# Designing a minibinder against thioredoxin

The surface covered by this binder surrounds thioredoxin's active-site Trp-Cys-Gly-Pro-Cys motif and extends over the neighbouring loops and helices. The binder is a 76-residue protein with four helices.

Target sequence: MALQFTDSNFQDTALAGGVAVVDFWAEWCGPCRLIGPIIDELSTTYDGKAKIGKVNVDENPEVSLKYGIRSIPTVLIIKDGEVVDKQVGVTTKAALQAKIEAHL

Starting binder: SEEEERREEIAEYRKNFPELTDEELDIFVDQLERYREHFRRRLGRGAKHGYYNDDEAAEDPILRRIYEKMRRKLLQ

The two are predicted to dock like this:
């Protein structure tokens, strides 16, 4: 299943090199629940190829502020510690997968 | 522009969720705009109003049907 990224572990996980996929969400965000299962599926598909996980923005304000997250859901693709792609809003598994594949 | 951005967003959702009617898309995008405003206020200075309750949206029959259609499409 998807990783849980936090203010305390983000540097050592999402930013540790390679490709990371980061889903920003909150409990009160209905549309975020549409994306969550897709992120879980992709985490399984890309196990060993990319670190795919979620940031709860209510519990982890530092990561959210660092990346200027102004709306949720937002998915960032980070490669070797730098943001290389972004998806704002609800989209399909295929669209997210295409973005991941473009940066692997 | 905000109007152009909304039009583009509706077009993208229409493409991905063809079962939604134009009215349903307008309702859904209106809800997204409220979520964005809530999020900005929560991260902005001093704003704590507009606590957006997803349970309220789920109790709305129209929104509930919209989400069911979208969930079904995404899980295919």
């Amino acid at each position: 299943m998807a990783l849980q990224f936090t203010d305390s572990n983000f540097q050592d996980t999402a930013l540790a090199g390679g490709v990371a996929v980061v889903d920003f969400w909150a409990e009160w965000c209905g549309p975020c629940r549409l994306i969550g299962p897709i992120i879980d599926e992709l985490s399984t598909t890309y196990d060993g190829k990319a670190k795919i996980g979620k940031v709860n923005v209510d519990e982890n304000p530092e990561v959210s502020l660092k990346y200027g997250i102004r709306s949720i859901p937002t998915v960032l693709i980070i490669k070797d510690g730098e943001v290389v792609d972004k998806q704002v809003g609800v989209t399909t598994k295929a669209a997210l997968q295409a973005k991941i594949e473009a940066h692997l | 522009s905000e109007e152009e951005e909304r039009r583009e967003e509706i077009a993208e959702y229409r493409k991905n969720f063809p079962e939604l009617t134009d009215e349903e898309l307008d309702i859904f995008v209106d809800q997204l705009e409220r979520y964005r405003e809530h999020f900005r206020r929560r991260l902005g200075r001093g704003a704590k109003h507009g606590y957006y309750n997803d349970d309220e949206a789920a109790e709305d029959p129209i929104l509930r049907r919209i989400y069911e259609k979208m969930r079904r499409k995404l899980l295919q």

Every structure and binding effect described here is predicted by computation, not measured. Each round is compared with the reference, the best design so far, which is initially the starting binder. Substitutions carry forward only when their design becomes the reference.

1. Will L74V let the binder engage the target more strongly? Yes, more strongly, the prediction says. In helix 4, Leu74 lies against target Leu34, Ile38 and Thr92. Valine keeps Ile38 and gains a backbone-to-backbone hydrogen bond with target Lys93, perhaps because a shorter side chain lets the main chains approach. This becomes the reference.

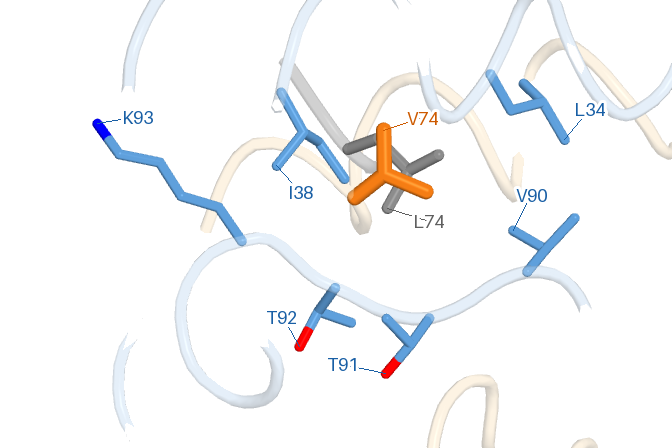
L74V near target Leu34, Ile38 and Lys93, with the old side chain gray, the new one orange and target residues blue. Throughout, dashed lines are the polar contacts of just the one model drawn; the text follows the consensus of the predictions, so the two can differ.

2. Any binding penalty from Y67E/V74N? Yes, a large predicted penalty. In helix 4, Tyr67 covers target Gly30, Pro31 and Leu34, while Val74 meets target Ile38. The variant cannot be placed reliably, so its contacts are unknown, but these strongly polar replacements plausibly suit a nonpolar surface poorly.

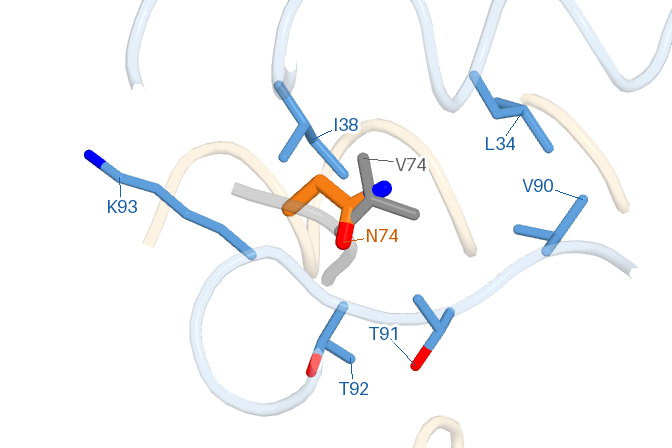
V74N near target Leu34, Ile38 and Lys93.

3. In which direction does F39Y/R40L shift affinity? Sharply upward, as computed. In helix 2, Tyr39 keeps phenylalanine's contacts with target Trp28, Val57, Ile69, Arg70 and Ser71 and adds a hydrogen bond to the Ile69 backbone. Leu40 rests against target Arg70, whereas Arg40 has no lasting partner. The new bond and the removal of a like charge may both help. The pair enters the reference.

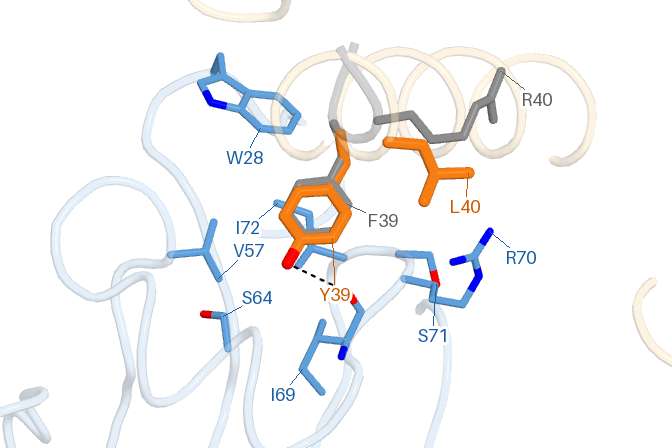
F39Y/R40L with target Trp28, Val57, Ile69 and Arg70.

4. Will N16Q strengthen the binder's hold? No, the predicted hold is weaker. In helix 1, Asn16 touches target Thr92; the longer glutamine instead hydrogen-bonds to target Thr91. Binder Phe17 loses target Thr91 and binder Tyr67 loses target Leu34, which may outweigh the new bond.

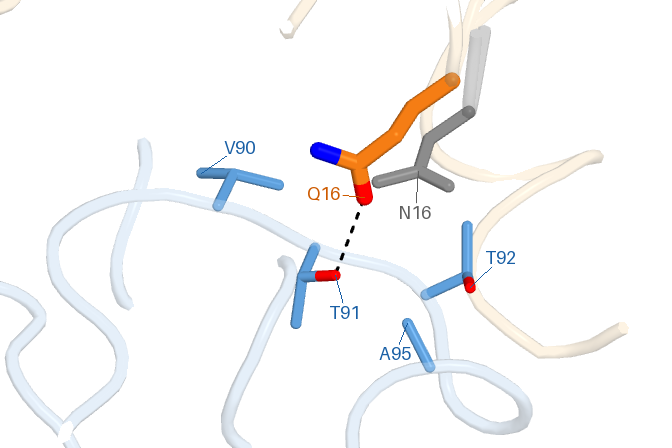
N16Q beside target Thr91 and Thr92.

5. Does R42L carry a binding penalty? Yes, a heavy one is predicted. Arg42 in helix 2 lies against target Trp28 and forms a salt bridge with target Asp58. Leucine keeps the tryptophan contact but cannot pair with the acid, the likeliest reason for the loss.

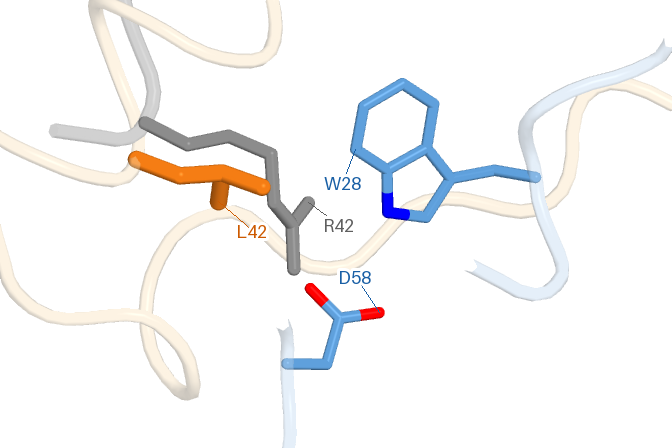
R42L with target Trp28 and Asp58.

6. Which way does K73Y move affinity? Downward; affinity is expected to drop. Lysine and tyrosine alike only graze target Thr92 from helix 4. Binder Tyr67 loses target Leu34, but the contacts at position 73 itself do not explain the result.

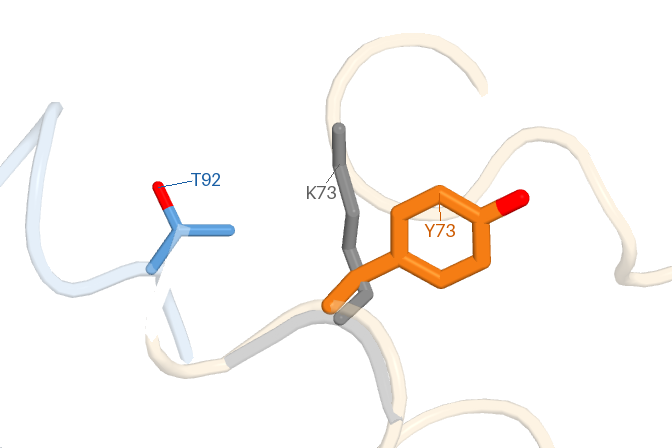
K73Y beside target Thr92.

7. Will V74T/L75N make the binder engage more strongly? No, far less strongly in the model. Thr74 keeps target Ile38 but loses the backbone bond to target Lys93. In the binder's tail, Leu75 covers target Pro37, Ile38 and Glu41, whereas asparagine merely brushes Glu41. Binder Gln76 also loses its backbone bond to target Ala94, suggesting that the polar pair loosens this whole end.

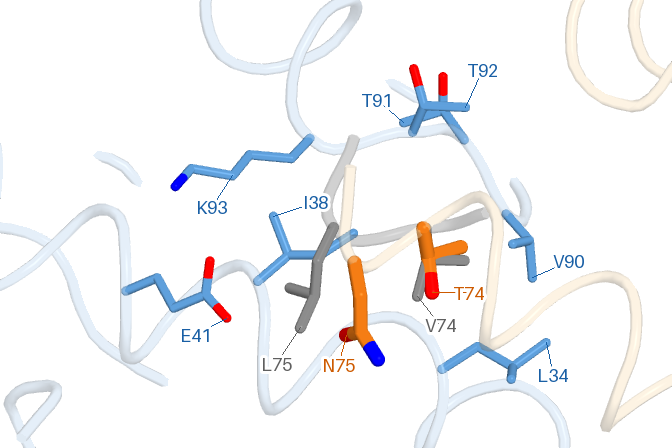
V74T/L75N near target Ile38, Glu41 and Lys93.

8. Any binding cost from H38F/K73N? Yes, a large computed cost. Position 38 in helix 2 still meets target Trp28, and position 73 still skims target Thr92. The backbone bond from binder Gln76 to target Ala94 disappears, but the contacts do not show which substitution is responsible.

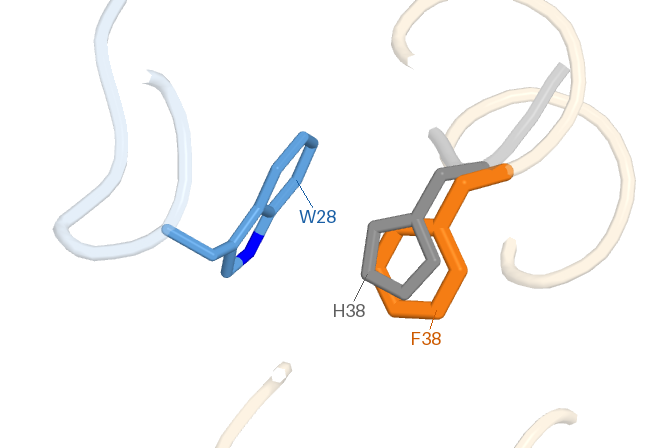
H38F beside target Trp28.

9. Where does Y13V/N16S send affinity? Steeply downward, by prediction. In helix 1, Tyr13 leans on target Val90 and hydrogen-bonds to its backbone, while Asn16 touches target Thr92. The variant has no dependable bound arrangement; the shorter side chains may fail to reach this target loop.

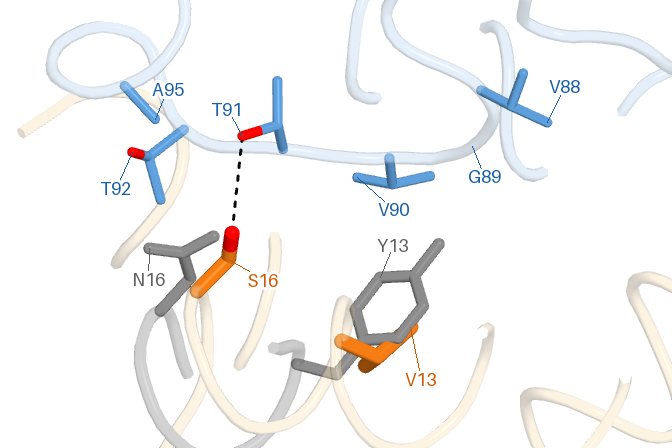
Y13V/N16S near target Val90, Thr91 and Thr92.

10. Will L32Y/Y67E tighten binding? No, modelled binding is much weaker. In helix 2, Leu32 contacts target Pro31; tyrosine instead reaches target Ile72 and Pro73 and hydrogen-bonds to Ser71 and the Gly89 backbone. Glu67 hardly meets the patch that Tyr67 covers. Y67E also appears in round 2, making it a suspect, though neither round isolates it.

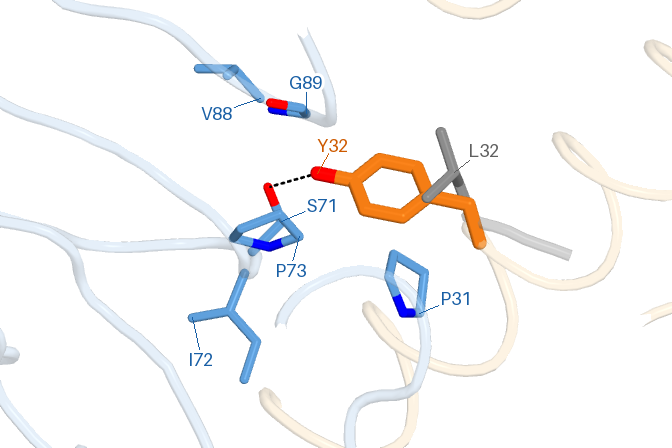
L32Y among target Pro31, Ser71, Ile72, Pro73 and Gly89.

11. Any binding penalty from A58R/L75M? None; it is a predicted bonus. Met75 covers target Pro37, Ile38 and Glu41 as leucine does, possibly with a more adaptable fit. In helix 3, Ala58 has no stable contact, while Arg58 lies against target Arg33 despite their like charges. Neither substitution can take sole credit, and both join the reference.

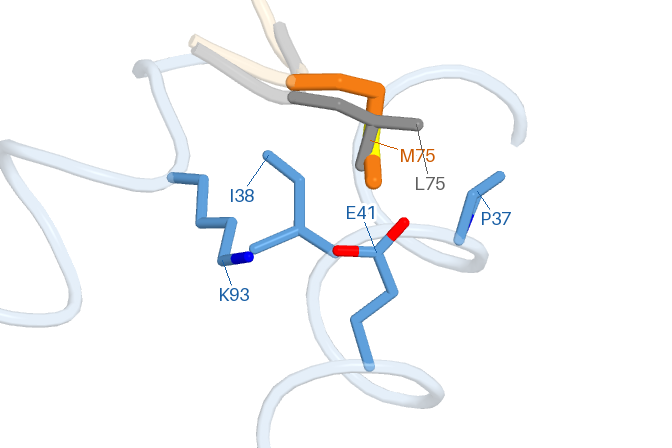
L75M with target Pro37, Ile38 and Glu41.

12. In which direction does Y39V shift affinity? Downward; a large drop is expected. Val39 still touches target Trp28, Arg70 and Ser71 and adds Ile72, but gives up Val57, Ile69 and the hydrogen bond. It seems too short to span this site.

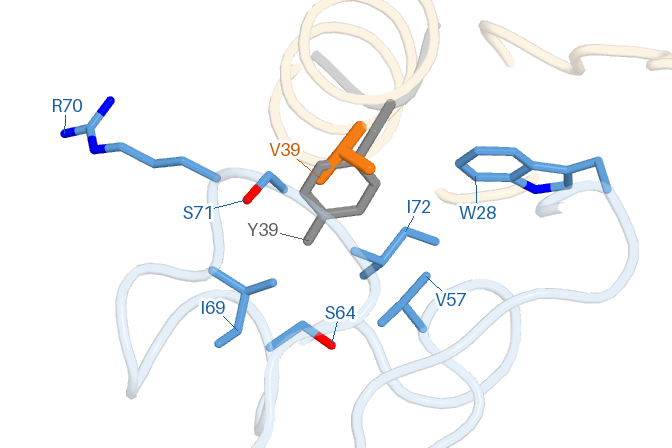
Y39V among target Trp28, Val57, Ile69 and Ile72.

13. Will Y35Q/V74A give stronger engagement? No, far weaker, as computed. Tyr35 in helix 2 runs along target Trp28 through Pro31 and hydrogen-bonds to the Gly30 backbone; glutamine retains only Trp28 and Pro31. Ala74 keeps the bond to target Lys93 but loses Ile38. Reduced nonpolar contact at either site could be responsible.

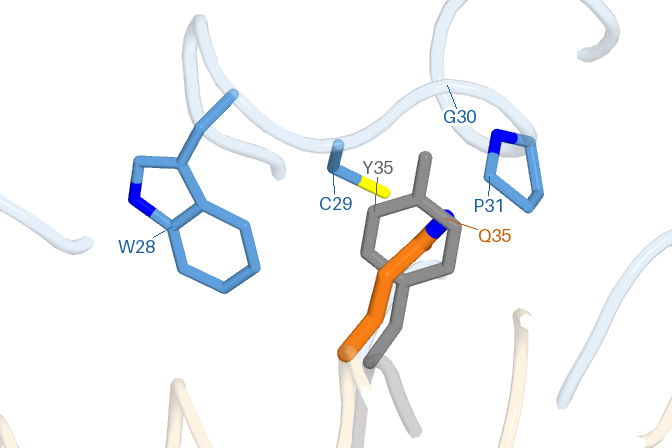
Y35Q beside target Trp28, Cys29, Gly30 and Pro31.

14. Is there a binding penalty for Y35I? None; the model gives a bonus. Ile35 keeps only target Pro31, but binder Phe28 now joins it there, and binder loop residue Tyr52 settles against target Trp28 and hydrogen-bonds to its backbone. A compact nonpolar side chain may give these neighbours room. This becomes the reference.

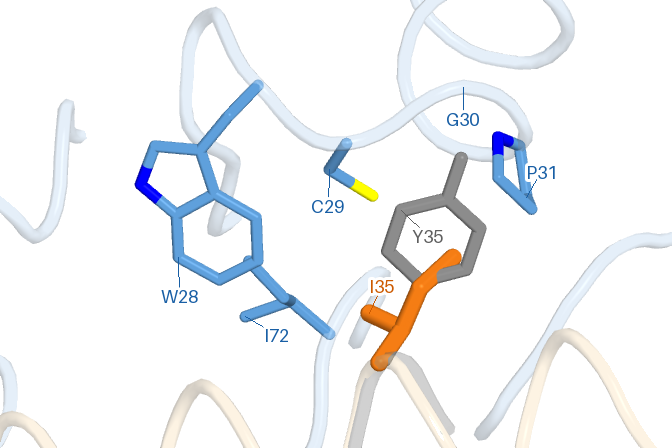
Y35I near target Trp28, Gly30 and Pro31.

15. Which way does D54E move affinity? Downward; predicted affinity falls. Either acid at this helix 3 position touches target Trp28 and forms a salt bridge with target Arg33, so the contacts leave the decline unexplained.

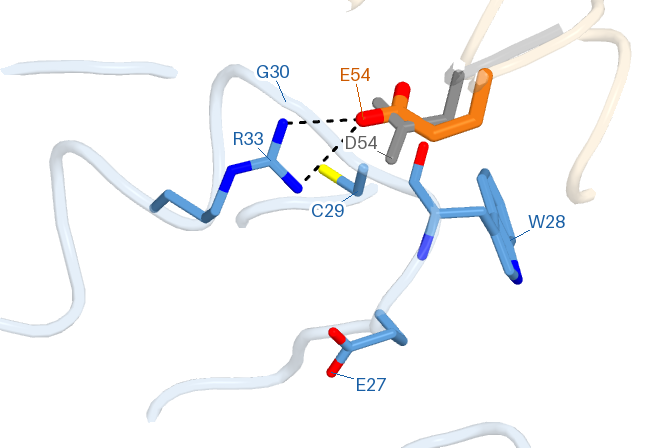
D54E with target Trp28 and Arg33.

16. Will R36Y let the binder hold on more strongly? No, less strongly, by prediction. Both side chains meet target Ser71 from helix 2, so the ring finds no new partner. Binder Tyr67 loses target Gly30 while binder Asn16 gains target Thr92, an exchange that offers no clear explanation.

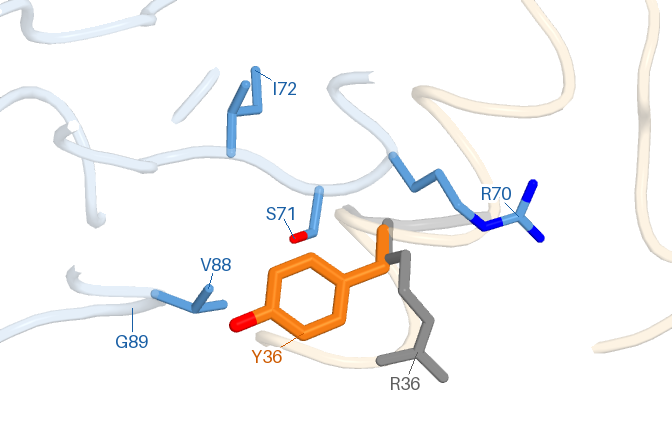
R36Y near target Arg70, Ser71 and Ile72.

17. Any binding penalty from Y39E/M75L? Yes, a severe one is expected. Leu75 keeps methionine's partners. Glu39 retains target Trp28 but loses Val57, Ile69 and Arg70, and brings its negative charge near target Asp58. The contacts point toward position 39, though this round cannot separate the substitutions.

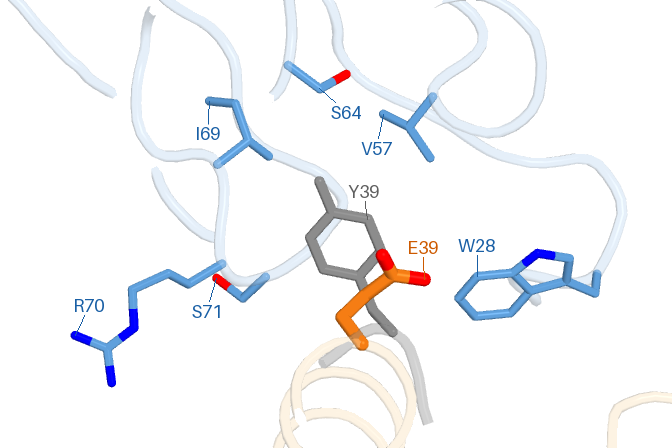
Y39E among target Trp28, Val57, Ile69 and Arg70.

18. In which direction does L43Y shift affinity? Neither; computed affinity is about unchanged. Leu43 in helix 2 scarcely reaches target Ile69, while tyrosine meets target Val57 and hydrogen-bonds to Asp58. The bond may only repay the cost of displacing water. The reference keeps leucine.

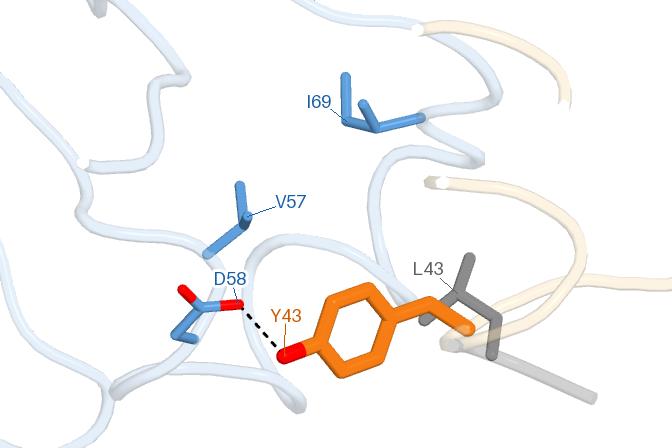
L43Y with target Val57, Asp58 and Ile69.

19. Will Y39E alone let the binder engage more strongly? No, far less strongly in the prediction. Glu39 loses tyrosine's hydrogen bond and only grazes target Trp28 and Arg70. Binder Leu40 loses target Arg70, and binder Arg42 loses target Trp28 and Asp58. An acid here appears to unsettle its neighbours, and could by itself account for round 17.

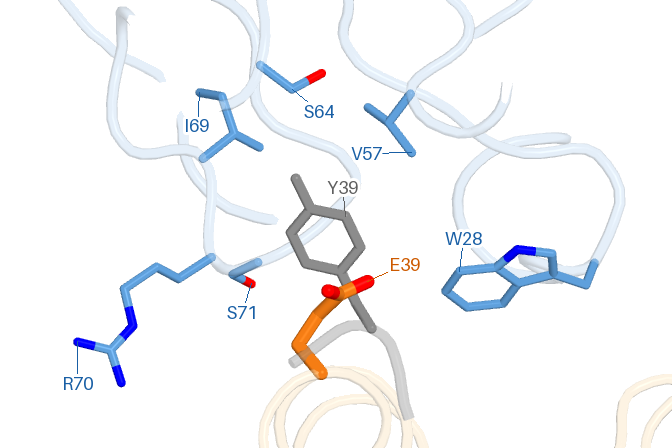
Y39E beside target Trp28, Ile69 and Arg70.

The best design overall comes from round 14. It carries Y35I/F39Y/R40L/A58R/L74V/L75M and is predicted to bind far better than the start, with a confidently modelled interface.

Final binder: SEEEERREEIAEYRKNFPELTDEELDIFVDQLERIREHYLRRLGRGAKHGYYNDDEAREDPILRRIYEKMRRKVMQ

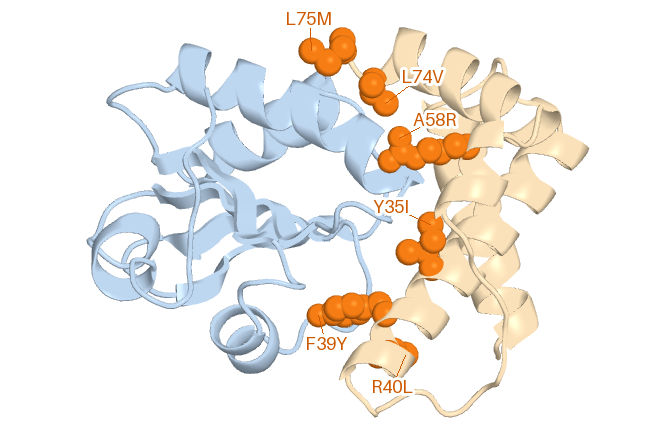
The final complex, with the target pale blue, the binder pale orange and side chains that differ from the start as orange spheres.

The predictions favor a binder anchored by helix 2. Tyr39 supplies a long aromatic side chain that hydrogen-bonds to the target Ile69 backbone, and Arg42 supplies a positive charge for target Asp58. Nonpolar Leu32 and Ile35 cover target Pro31, while Leu40 meets target Arg70.

Around that core, they favor keeping binder Tyr13 on target Val90, Asp54 paired with target Arg33, and Tyr67 over target Gly30 and Pro31. Near target Ile38, they favor compact, nonpolar Val74 followed by Met75, with the binder's backbone bonded to target Lys93 and Ala94. The evidence for binder positions 13, 32, 40, 67 and 75 comes only from paired substitutions and is less certain.

The predictions disfavor a short or acidic side chain at binder position 39, loss of the charge at 42 and, more tentatively, strongly polar replacements at 67, 74 and 75. An added hydrogen bond, as at 16 or 43, is not enough by itself to raise predicted affinity.